# Designing a minibinder against a helical face of a Flavobacteriaceae transporter

The binder covered a helical stretch of a Flavobacteriaceae transporter, where exposed leucines lay among lysines, an arginine and uncharged polar side chains. The binder, 93 residues long, met this surface with two helices and the loop between them.

Target sequence, possibly one domain of the protein: MKRDITDAKDNFENRLKVFQLREQNVITATNNYNGSNERYKLGQITSVKLRQAQLNLLNAKTSKNLAKYNAKLAESQLLQLIGQLLHT

Starting binder: SVISELIEDLSLVQDILSSSGDSPFELSEIAKAIKVLLSFALIETKNDKKINKLLKKLQKIADDASDDEDDEQEFFNKFKKVFPELAEVAANQ

Here is the predicted structure of the unmutated complex.
Amino acid sequence: MKRDITDAKDNFENRLKVFQLREQNVITATNNYNGSNERYKLGQITSVKLRQAQLNLLNAKTSKNLAKYNAKLAESQLLQLIGQLLHT
Amino acid sequence: SVISELIEDLSLVQDILSSSGDSPFELSEIAKAIKVLLSFALIETKNDKKINKLLKKLQKIADDASDDEDDEQEFFNKFKKVFPELAEVAANQ
């Protein structure tokens, strides 16, 4: 029980770190997309380059959402084990 | 909020779908992205039947596109019918 809670806590912390990295990736991809959109409006880049920035941003957002879901699952598993301890 | 973040993410999807021409994406990959984007919101809105019903409609639309049941035009027609309704309902909360 104590070892199981420690393992679940470590898993949650690791999933949270991954989520935080994905959040930073979304920030970077958003800045790149916004810059690409401005250059596209000025005729400095092609629509293909703008599309690449759009799709990269979409991929960053989906990766963040998946990491958030995985962190939430790990949190729920930890809370379930804590609840079992309180009933013993 | 979970729903306002989802609306922003789906607005990006709408922009990608609206820019026709030589796209380097596959419809099945966009559909998979939508399913991932919906996953957390579906859990968080279990108790809001109106919003949750609209999210399940979007999930079905993405499932049909992922399974090659719909082509790009059919998918876009369904998406542009449901997404504005979701955005309107979210704005009225």

All structures and outcomes here were computed, not measured, and real binding may differ. Each candidate carried mutations made on the template, the best design so far, and was compared with it. Mutations always refer to binder residues.

## The two helices along the target's lysines

Glu5Gln + Asp9Asn made predicted binding much weaker. In the template, both acids sat on helix 1, Glu5 forming salt bridges with target Lys64 and Lys68, and Asp9 with target Lys61. The amides kept the shapes but removed the charges, and the candidate could not be placed reliably. Losing both attractions at once may have been the cause.

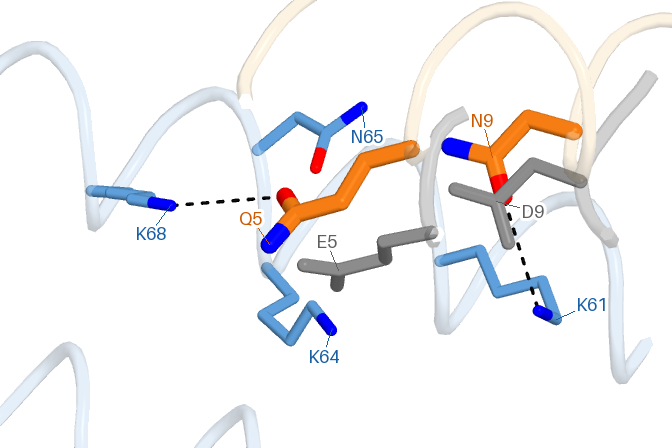
Asp9Asn and Glu5Gln near target Lys61, Lys64, Asn65 and Lys68, with old side chains gray, new ones orange and target residues blue, as in all close-ups. In every panel, a dashed line is a polar contact in that particular model; the description keeps to bonds found in a majority of the models.

Asp9Pro + Val36Ile scored about level with the template. Proline gave up the salt bridge to target Lys61, but binder Glu8 formed one instead, perhaps compensating. On helix 2, Ile36 lay against target Thr62 and Leu66 just as valine had. The starting design remained the template.

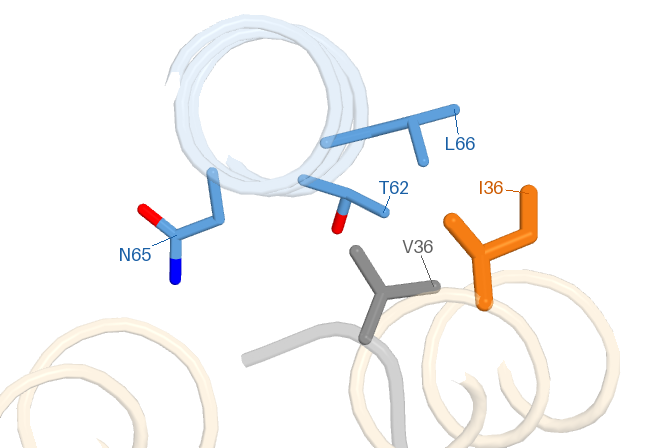
Val36Ile beside target Thr62, Asn65 and Leu66.

Ala33Tyr + Phe40Leu came out far behind in the prediction. On helix 2, Ala33 had rested on target Leu58, and Phe40 against target Lys68 and Lys72. No dependable complex emerged. Tyrosine may have crowded the space that alanine filled, or leucine may have covered the lysine stems less well than a ring.

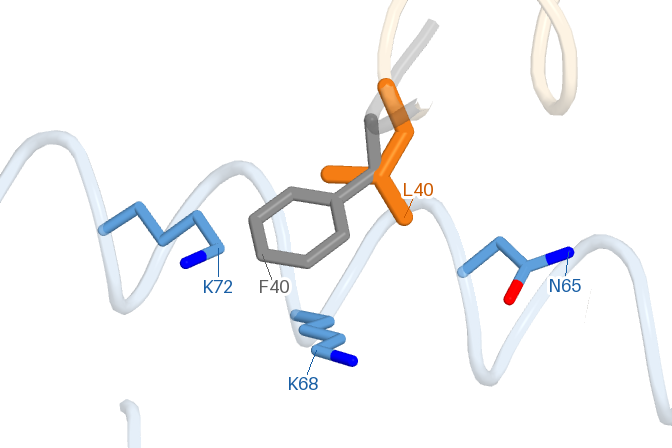
Phe40Leu with target Asn65, Lys68 and Lys72.

## Helix 1 and the surface around target Leu58

With Asp9Ser + Leu12Phe, predicted binding was far weaker. Phe12 kept the leucine's contacts with target Leu57, Leu58 and Lys61 and also reached target Tyr33 and Gln54. Ser9, however, only grazed Lys61, losing the salt bridge, and binder Ser19 lost a hydrogen bond to target Arg51. Broader contact at one position did not ensure a better design.

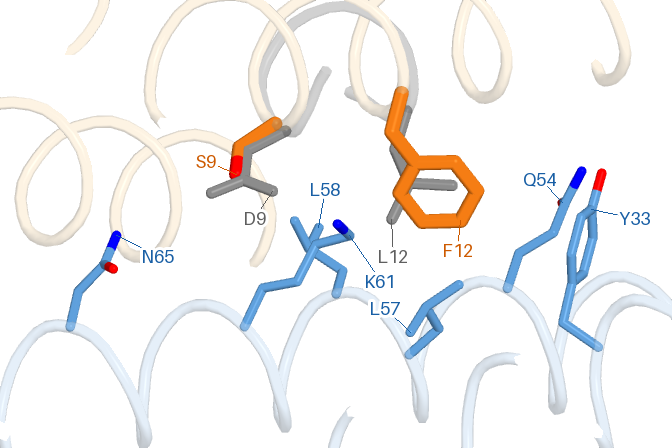
Leu12Phe and Asp9Ser among target Tyr33, Gln54, Leu57, Leu58, Lys61 and Asn65.

Asp9Ile + Leu12Phe + Asp15Glu left predicted binding essentially unchanged, and the template stayed. Phe12 made the same wider contacts, and Ile9 leaned on target Lys61 without a salt bridge. Where Asp15 had merely brushed target Gln54, the longer Glu15 hydrogen-bonded to target Tyr33. Either that bond or isoleucine's packing could explain the difference from the serine candidate.

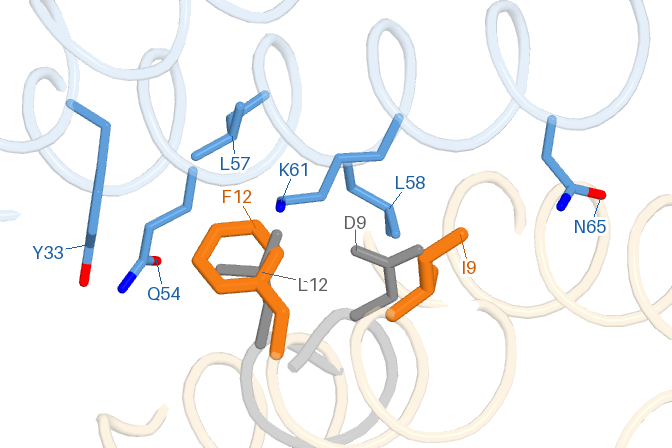
Leu12Phe and Asp9Ile facing target Tyr33, Gln54, Leu57, Leu58, Lys61 and Asn65.

Leu12Phe + Ala33Asn + Val36Ile also scored on a par with the template and was not kept. Phe12 again spread toward target Tyr33. Asn33 retained alanine's contact with target Leu58 and added hydrogen bonds to target Asn59 and Thr62, while Ile36 held Thr62 but lost Leu66. Gains may have been offset by losses, including the bridge from binder Glu5 to target Lys64.

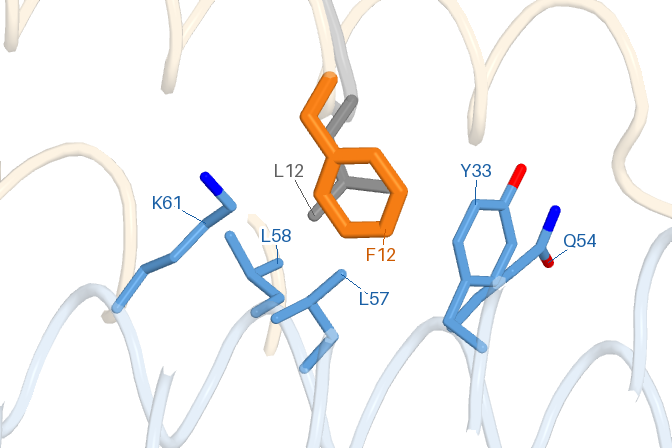
Leu12Phe against target Tyr33, Gln54, Leu57, Leu58 and Lys61.

Leu12Met + Leu37Ile scored far below the template. Leu12 had touched target Leu57, Leu58 and Lys61, and Leu37, on helix 2, had touched Lys61 and Thr62. Both replacements were hydrophobic, yet the binder found no reliable position. Shape may have mattered, since methionine is more flexible than leucine and isoleucine branches closer to the backbone.

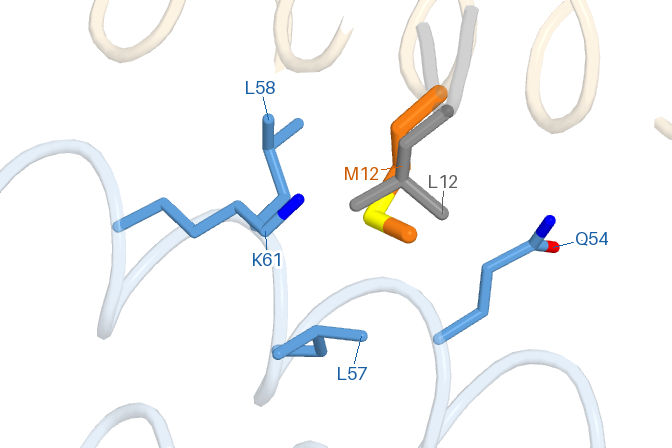
Leu12Met near target Gln54, Leu57, Leu58 and Lys61.

Predicted binding was much weaker with Ile16Asp + Val36Ser. Ile16, on helix 1, had covered target Gln54, Leu55 and Leu58, its backbone hydrogen-bonding to Arg51, while Val36 had met target Thr62 and Leu66. The complex became uncertain, plausibly because small polar groups replaced two hydrophobic contacts and an acid now faced leucines.

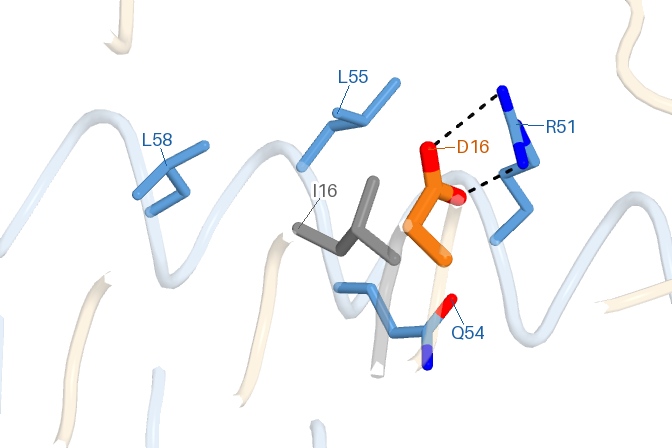
Ile16Asp with target Arg51, Gln54, Leu55 and Leu58.

Ile16Gln + Leu37Val + Ile43Met fell far behind in the prediction, with no trustworthy placement. Glutamine put a polar tip where Ile16 had met the target's leucines, valine shortened the side chain that had reached target Lys61 and Thr62, and methionine replaced the isoleucine on target Tyr69. Any of these could have loosened the fit.

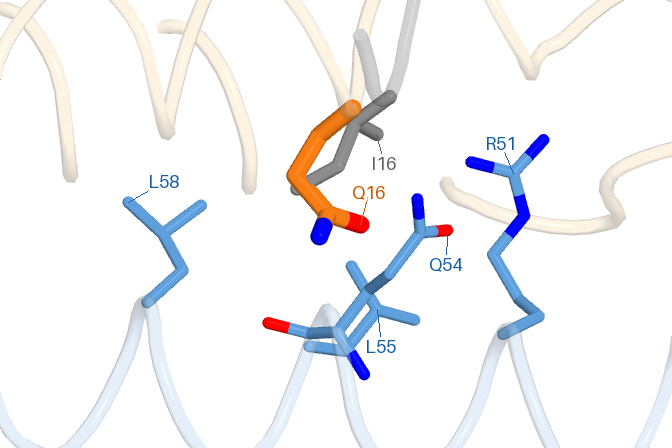
Ile16Gln, laid onto the template's pose, by target Arg51, Gln54, Leu55 and Leu58.

For Leu12Tyr + Ile16His, predicted binding was far weaker. The original side chains, a helical turn apart, had shared target Leu58, and two polar rings in their place gave no settled complex. Since phenylalanine had been accommodated at position 12, suspicion fell on the tyrosine hydroxyl or the histidine, though neither was tested alone.

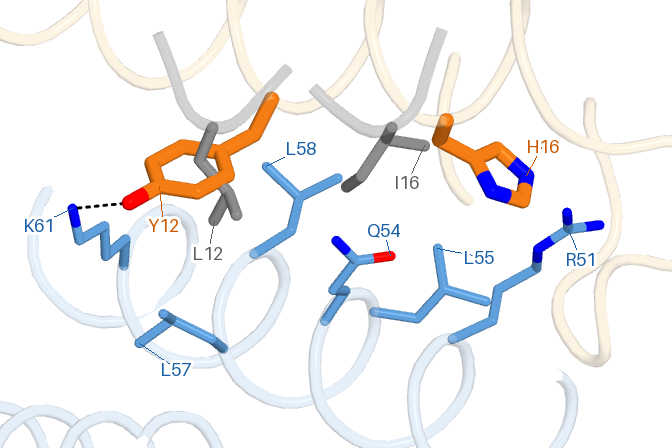
Leu12Tyr and Ile16His along target Arg51, Gln54, Leu55, Leu57, Leu58 and Lys61.

## The end of the site near target Asn65 and Tyr69

Glu5Leu + Val36Glu + Ile43Val came out ahead in the prediction and became the template. The binder shifted on the target. Leu5 traded the salt bridges with target Lys64 and Lys68 for packing against Asn65 and Tyr69, whose ring also met binder Val2. Glu36 only skimmed the Thr62 and Leu66 that valine had covered, and Val43 made no lasting contact in place of the one with Tyr69.

In the new arrangement, binder Asp9 left target Lys61 for Thr62 and Asn65, and binder Glu8 also hydrogen-bonded to Asn65. Hydrophobic cover for Tyr69 was a plausible source of the gain, but no mutation could be credited alone.

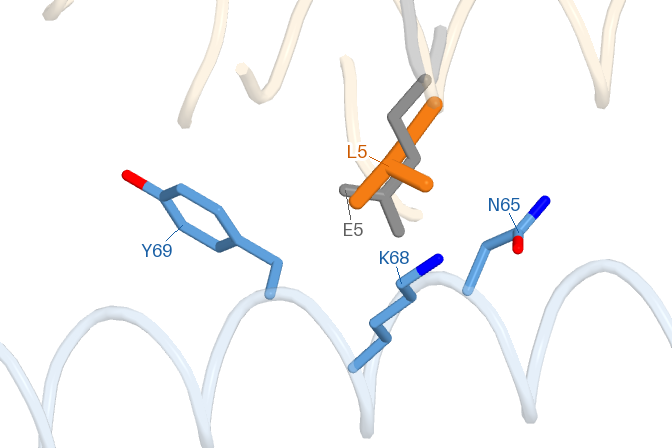
Glu5Leu, with the old binder laid onto the new pose, beside target Asn65, Lys68 and Tyr69.

Leu37Trp + Phe40Tyr scored far below the new template. After the shift, Leu37 had lain against target Asn65, Leu66 and Tyr69, and Phe40 against the latter two. The candidate had no dependable placement, suggesting too little room for tryptophan or an unsuitable setting for the added hydroxyl.

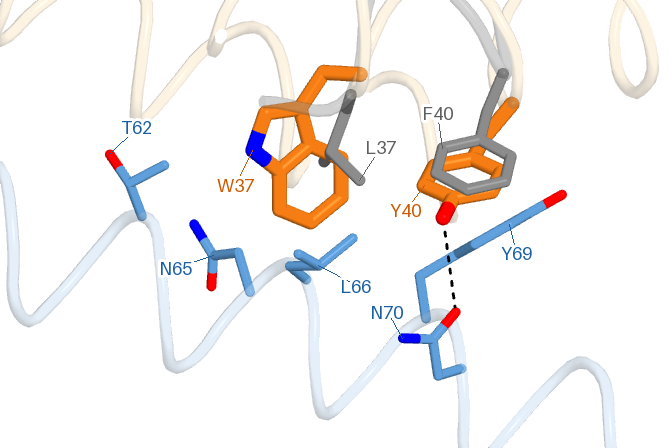
Leu37Trp and Phe40Tyr near target Thr62, Asn65, Leu66, Tyr69 and Asn70.

Leu5Phe + Glu29Arg gave much weaker predicted binding. Phe5 kept the leucine's contact with target Asn65 but lost Tyr69, as did binder Val2, and binder Glu8 lost its hydrogen bond to Asn65. On helix 2, Arg29 touched target Leu55 as glutamate had and added a hydrogen bond to Asn56. The release of Tyr69 by helix 1 may have outweighed that addition.

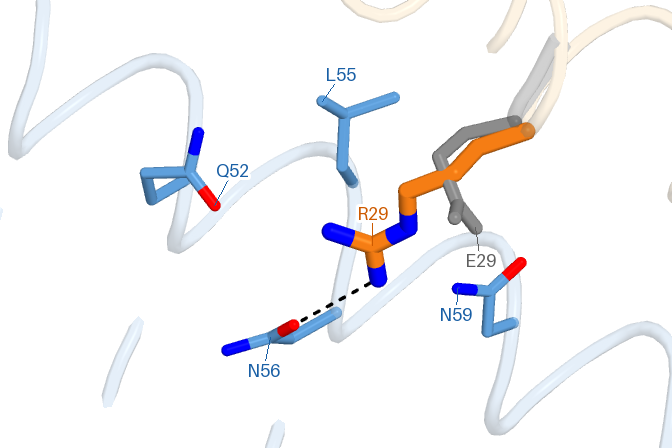
Glu29Arg with target Gln52, Leu55, Asn56 and Asn59.

## The loop and the flanking helices

With Leu12Glu + Ser19Trp + Ser20Asp, the design came out far behind in the prediction and could not be placed with confidence. Leu12 had met target Leu58 and Lys61. In the loop, Ser19 had hydrogen-bonded to target Gln54 and, through its backbone, to Arg51, which Ser20 scarcely reached. Tryptophan may have been too bulky for this polar spot, though the two new acids clouded the interpretation.

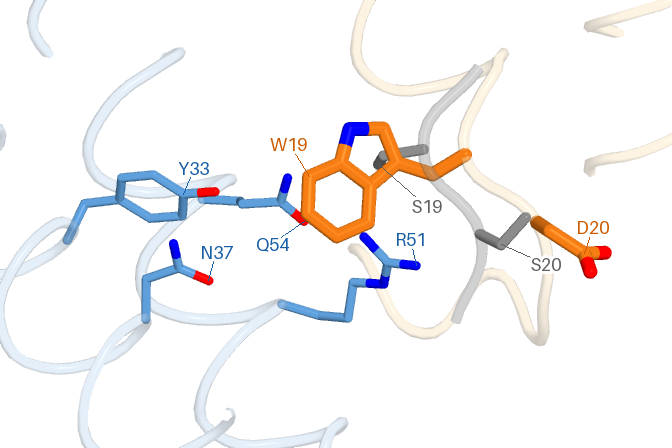
Ser19Trp and Ser20Asp, laid onto the template's pose, near target Tyr33, Asn37, Arg51 and Gln54.

Ile30Thr + Leu37Val made predicted binding far weaker and left the complex uncertain. Ile30 had rested on target Leu55, and Leu37 on target Asn65, Leu66 and Tyr69. Both replacements were smaller, so helix 2 probably lost hydrophobic packing at two separate places.

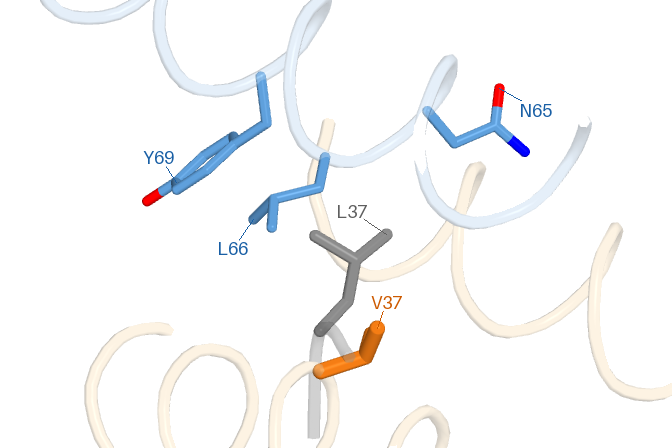
Leu37Val, laid onto the template's pose, facing target Asn65, Leu66 and Tyr69.

Leu5Asp + Glu8Arg scored far below the template. Asp5 abandoned target Asn65 and Tyr69 and hardly touched Lys68, while Arg8 had no steady partner in place of glutamate's bond to Asn65. The binder shifted again, returning its Asp9 to a salt bridge with target Lys61. That recovered bridge apparently could not replace the contacts lost around Asn65 and Tyr69.

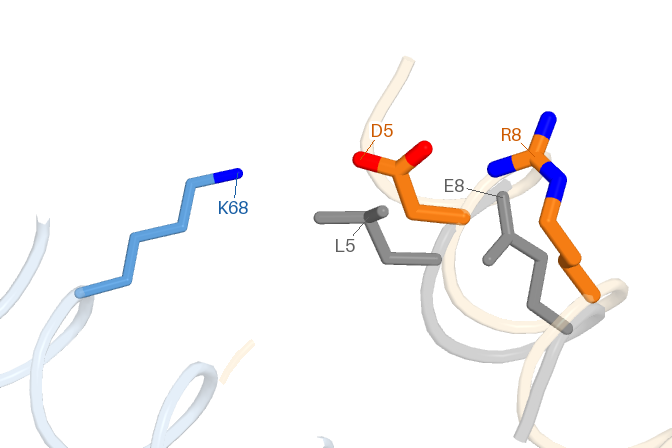
Leu5Asp and Glu8Arg, with the old binder laid onto the new pose, near target Lys68.

Predicted binding was much weaker for Asp9Ser + Ala33Thr + Glu44Tyr. Asp9 had hydrogen-bonded to target Asn65, Ala33 had touched target Leu58, and Glu44, on helix 2, had hydrogen-bonded to target Tyr69. No reliable complex remained to inspect. Two polar links were put at risk together, and branched threonine may have fitted poorly against Leu58.

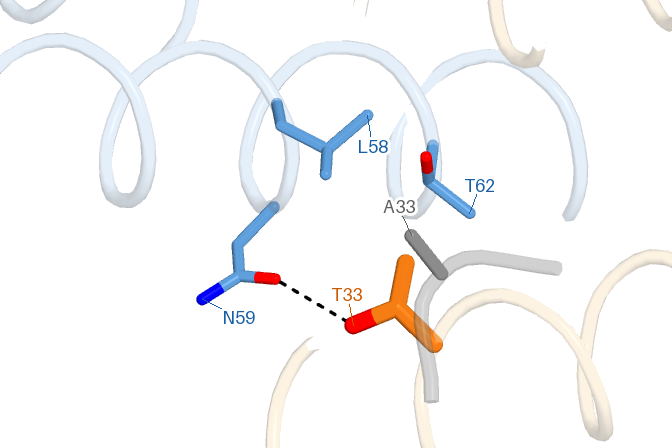
Ala33Thr beside target Leu58, Asn59 and Thr62.

Glu8Pro + Asp9Glu finished far behind in the prediction, without a credible placement. Both original acids had hydrogen-bonded to target Asn65. Proline could not offer that side-chain bond and may have distorted helix 1, while the longer glutamate may have missed the geometry that aspartate achieved.

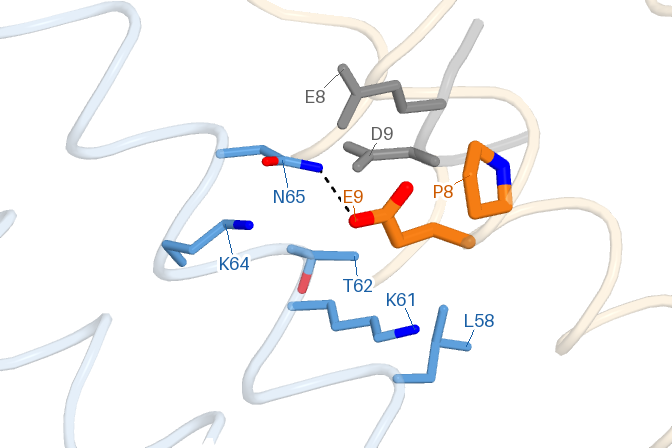
Asp9Glu and Glu8Pro along target Leu58, Lys61, Thr62, Lys64 and Asn65.

Leu12Asp + Ser20Asp gave stronger predicted binding and became the template. Asp12 exchanged leucine's packing against target Leu58 and Lys61 for a salt bridge with Lys61, which Asp9 had vacated. Asp20 made a backbone hydrogen bond to target Arg51, where serine had only grazed it. Binder Ser23 also gained contact with target Ser47, and binder Glu36 with target Leu66.

Added negative charge probably suited these basic neighbours, though the two mutations were not separated. Because Ser20Asp was present here too, the earlier setback with it more likely came from Trp19 or the longer Glu12.

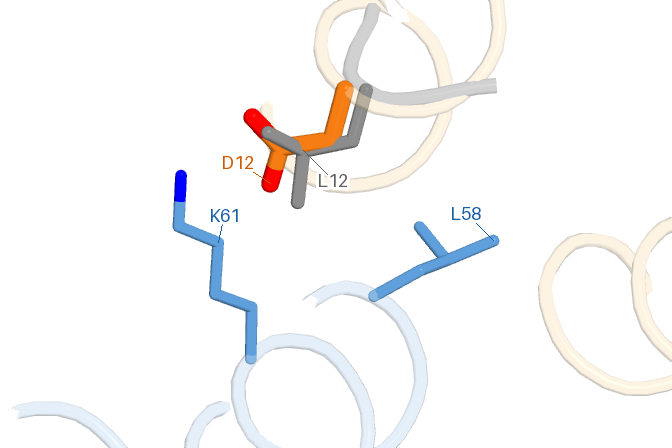
Leu12Asp beside target Leu58 and Lys61.

## The interface as a whole

The best design carried Glu5Leu + Leu12Asp + Ser20Asp + Val36Glu + Ile43Val. It scored far above the starting binder, and its interface was predicted with confidence.

Final binder: SVISLLIEDLSDVQDILSSDGDSPFELSEIAKAIKELLSFALVETKNDKKINKLLKKLQKIADDASDDEDDEQEFFNKFKKVFPELAEVAANQ

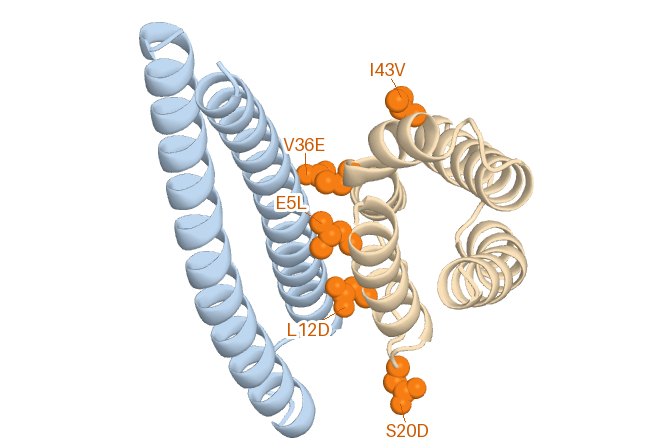
The final complex, with the target pale blue, the binder pale orange and side chains that differ from the start as orange spheres.

The predictions favored hydrophobic cover for the target's leucines and Tyr69. Binder Val13, Ile16 and Ala33 met Leu58, Phe25 and Ile30 met Leu55, and Val2, Leu5, Leu37 and Phe40 gathered around Tyr69, the last two also covering Leu66. Position 33 appeared to suit alanine or asparagine, which could hydrogen-bond nearby.

Around that packing, the predictions favored acids and small polar groups. Binder Glu8 and Asp9 bonded to target Asn65, Asp12 paired with Lys61, and Glu44 bonded to Tyr69. In the loop, Ser19 engaged Arg51 and Gln54, the Asp20 backbone engaged Arg51, and Ser23 reached Ser47. The preferred chemistry depended on the pose, since the better designs gave up the original salt bridges at positions 5 and 9 and later gained one at position 12.

The changes to avoid, always judged in combination with others, were polar residues at position 16, any of the tested replacements for Leu37 or Phe40, tryptophan at 19, tyrosine or threonine at 33 and, in the shifted pose, replacements for Leu5 or the acids at 8 and 9.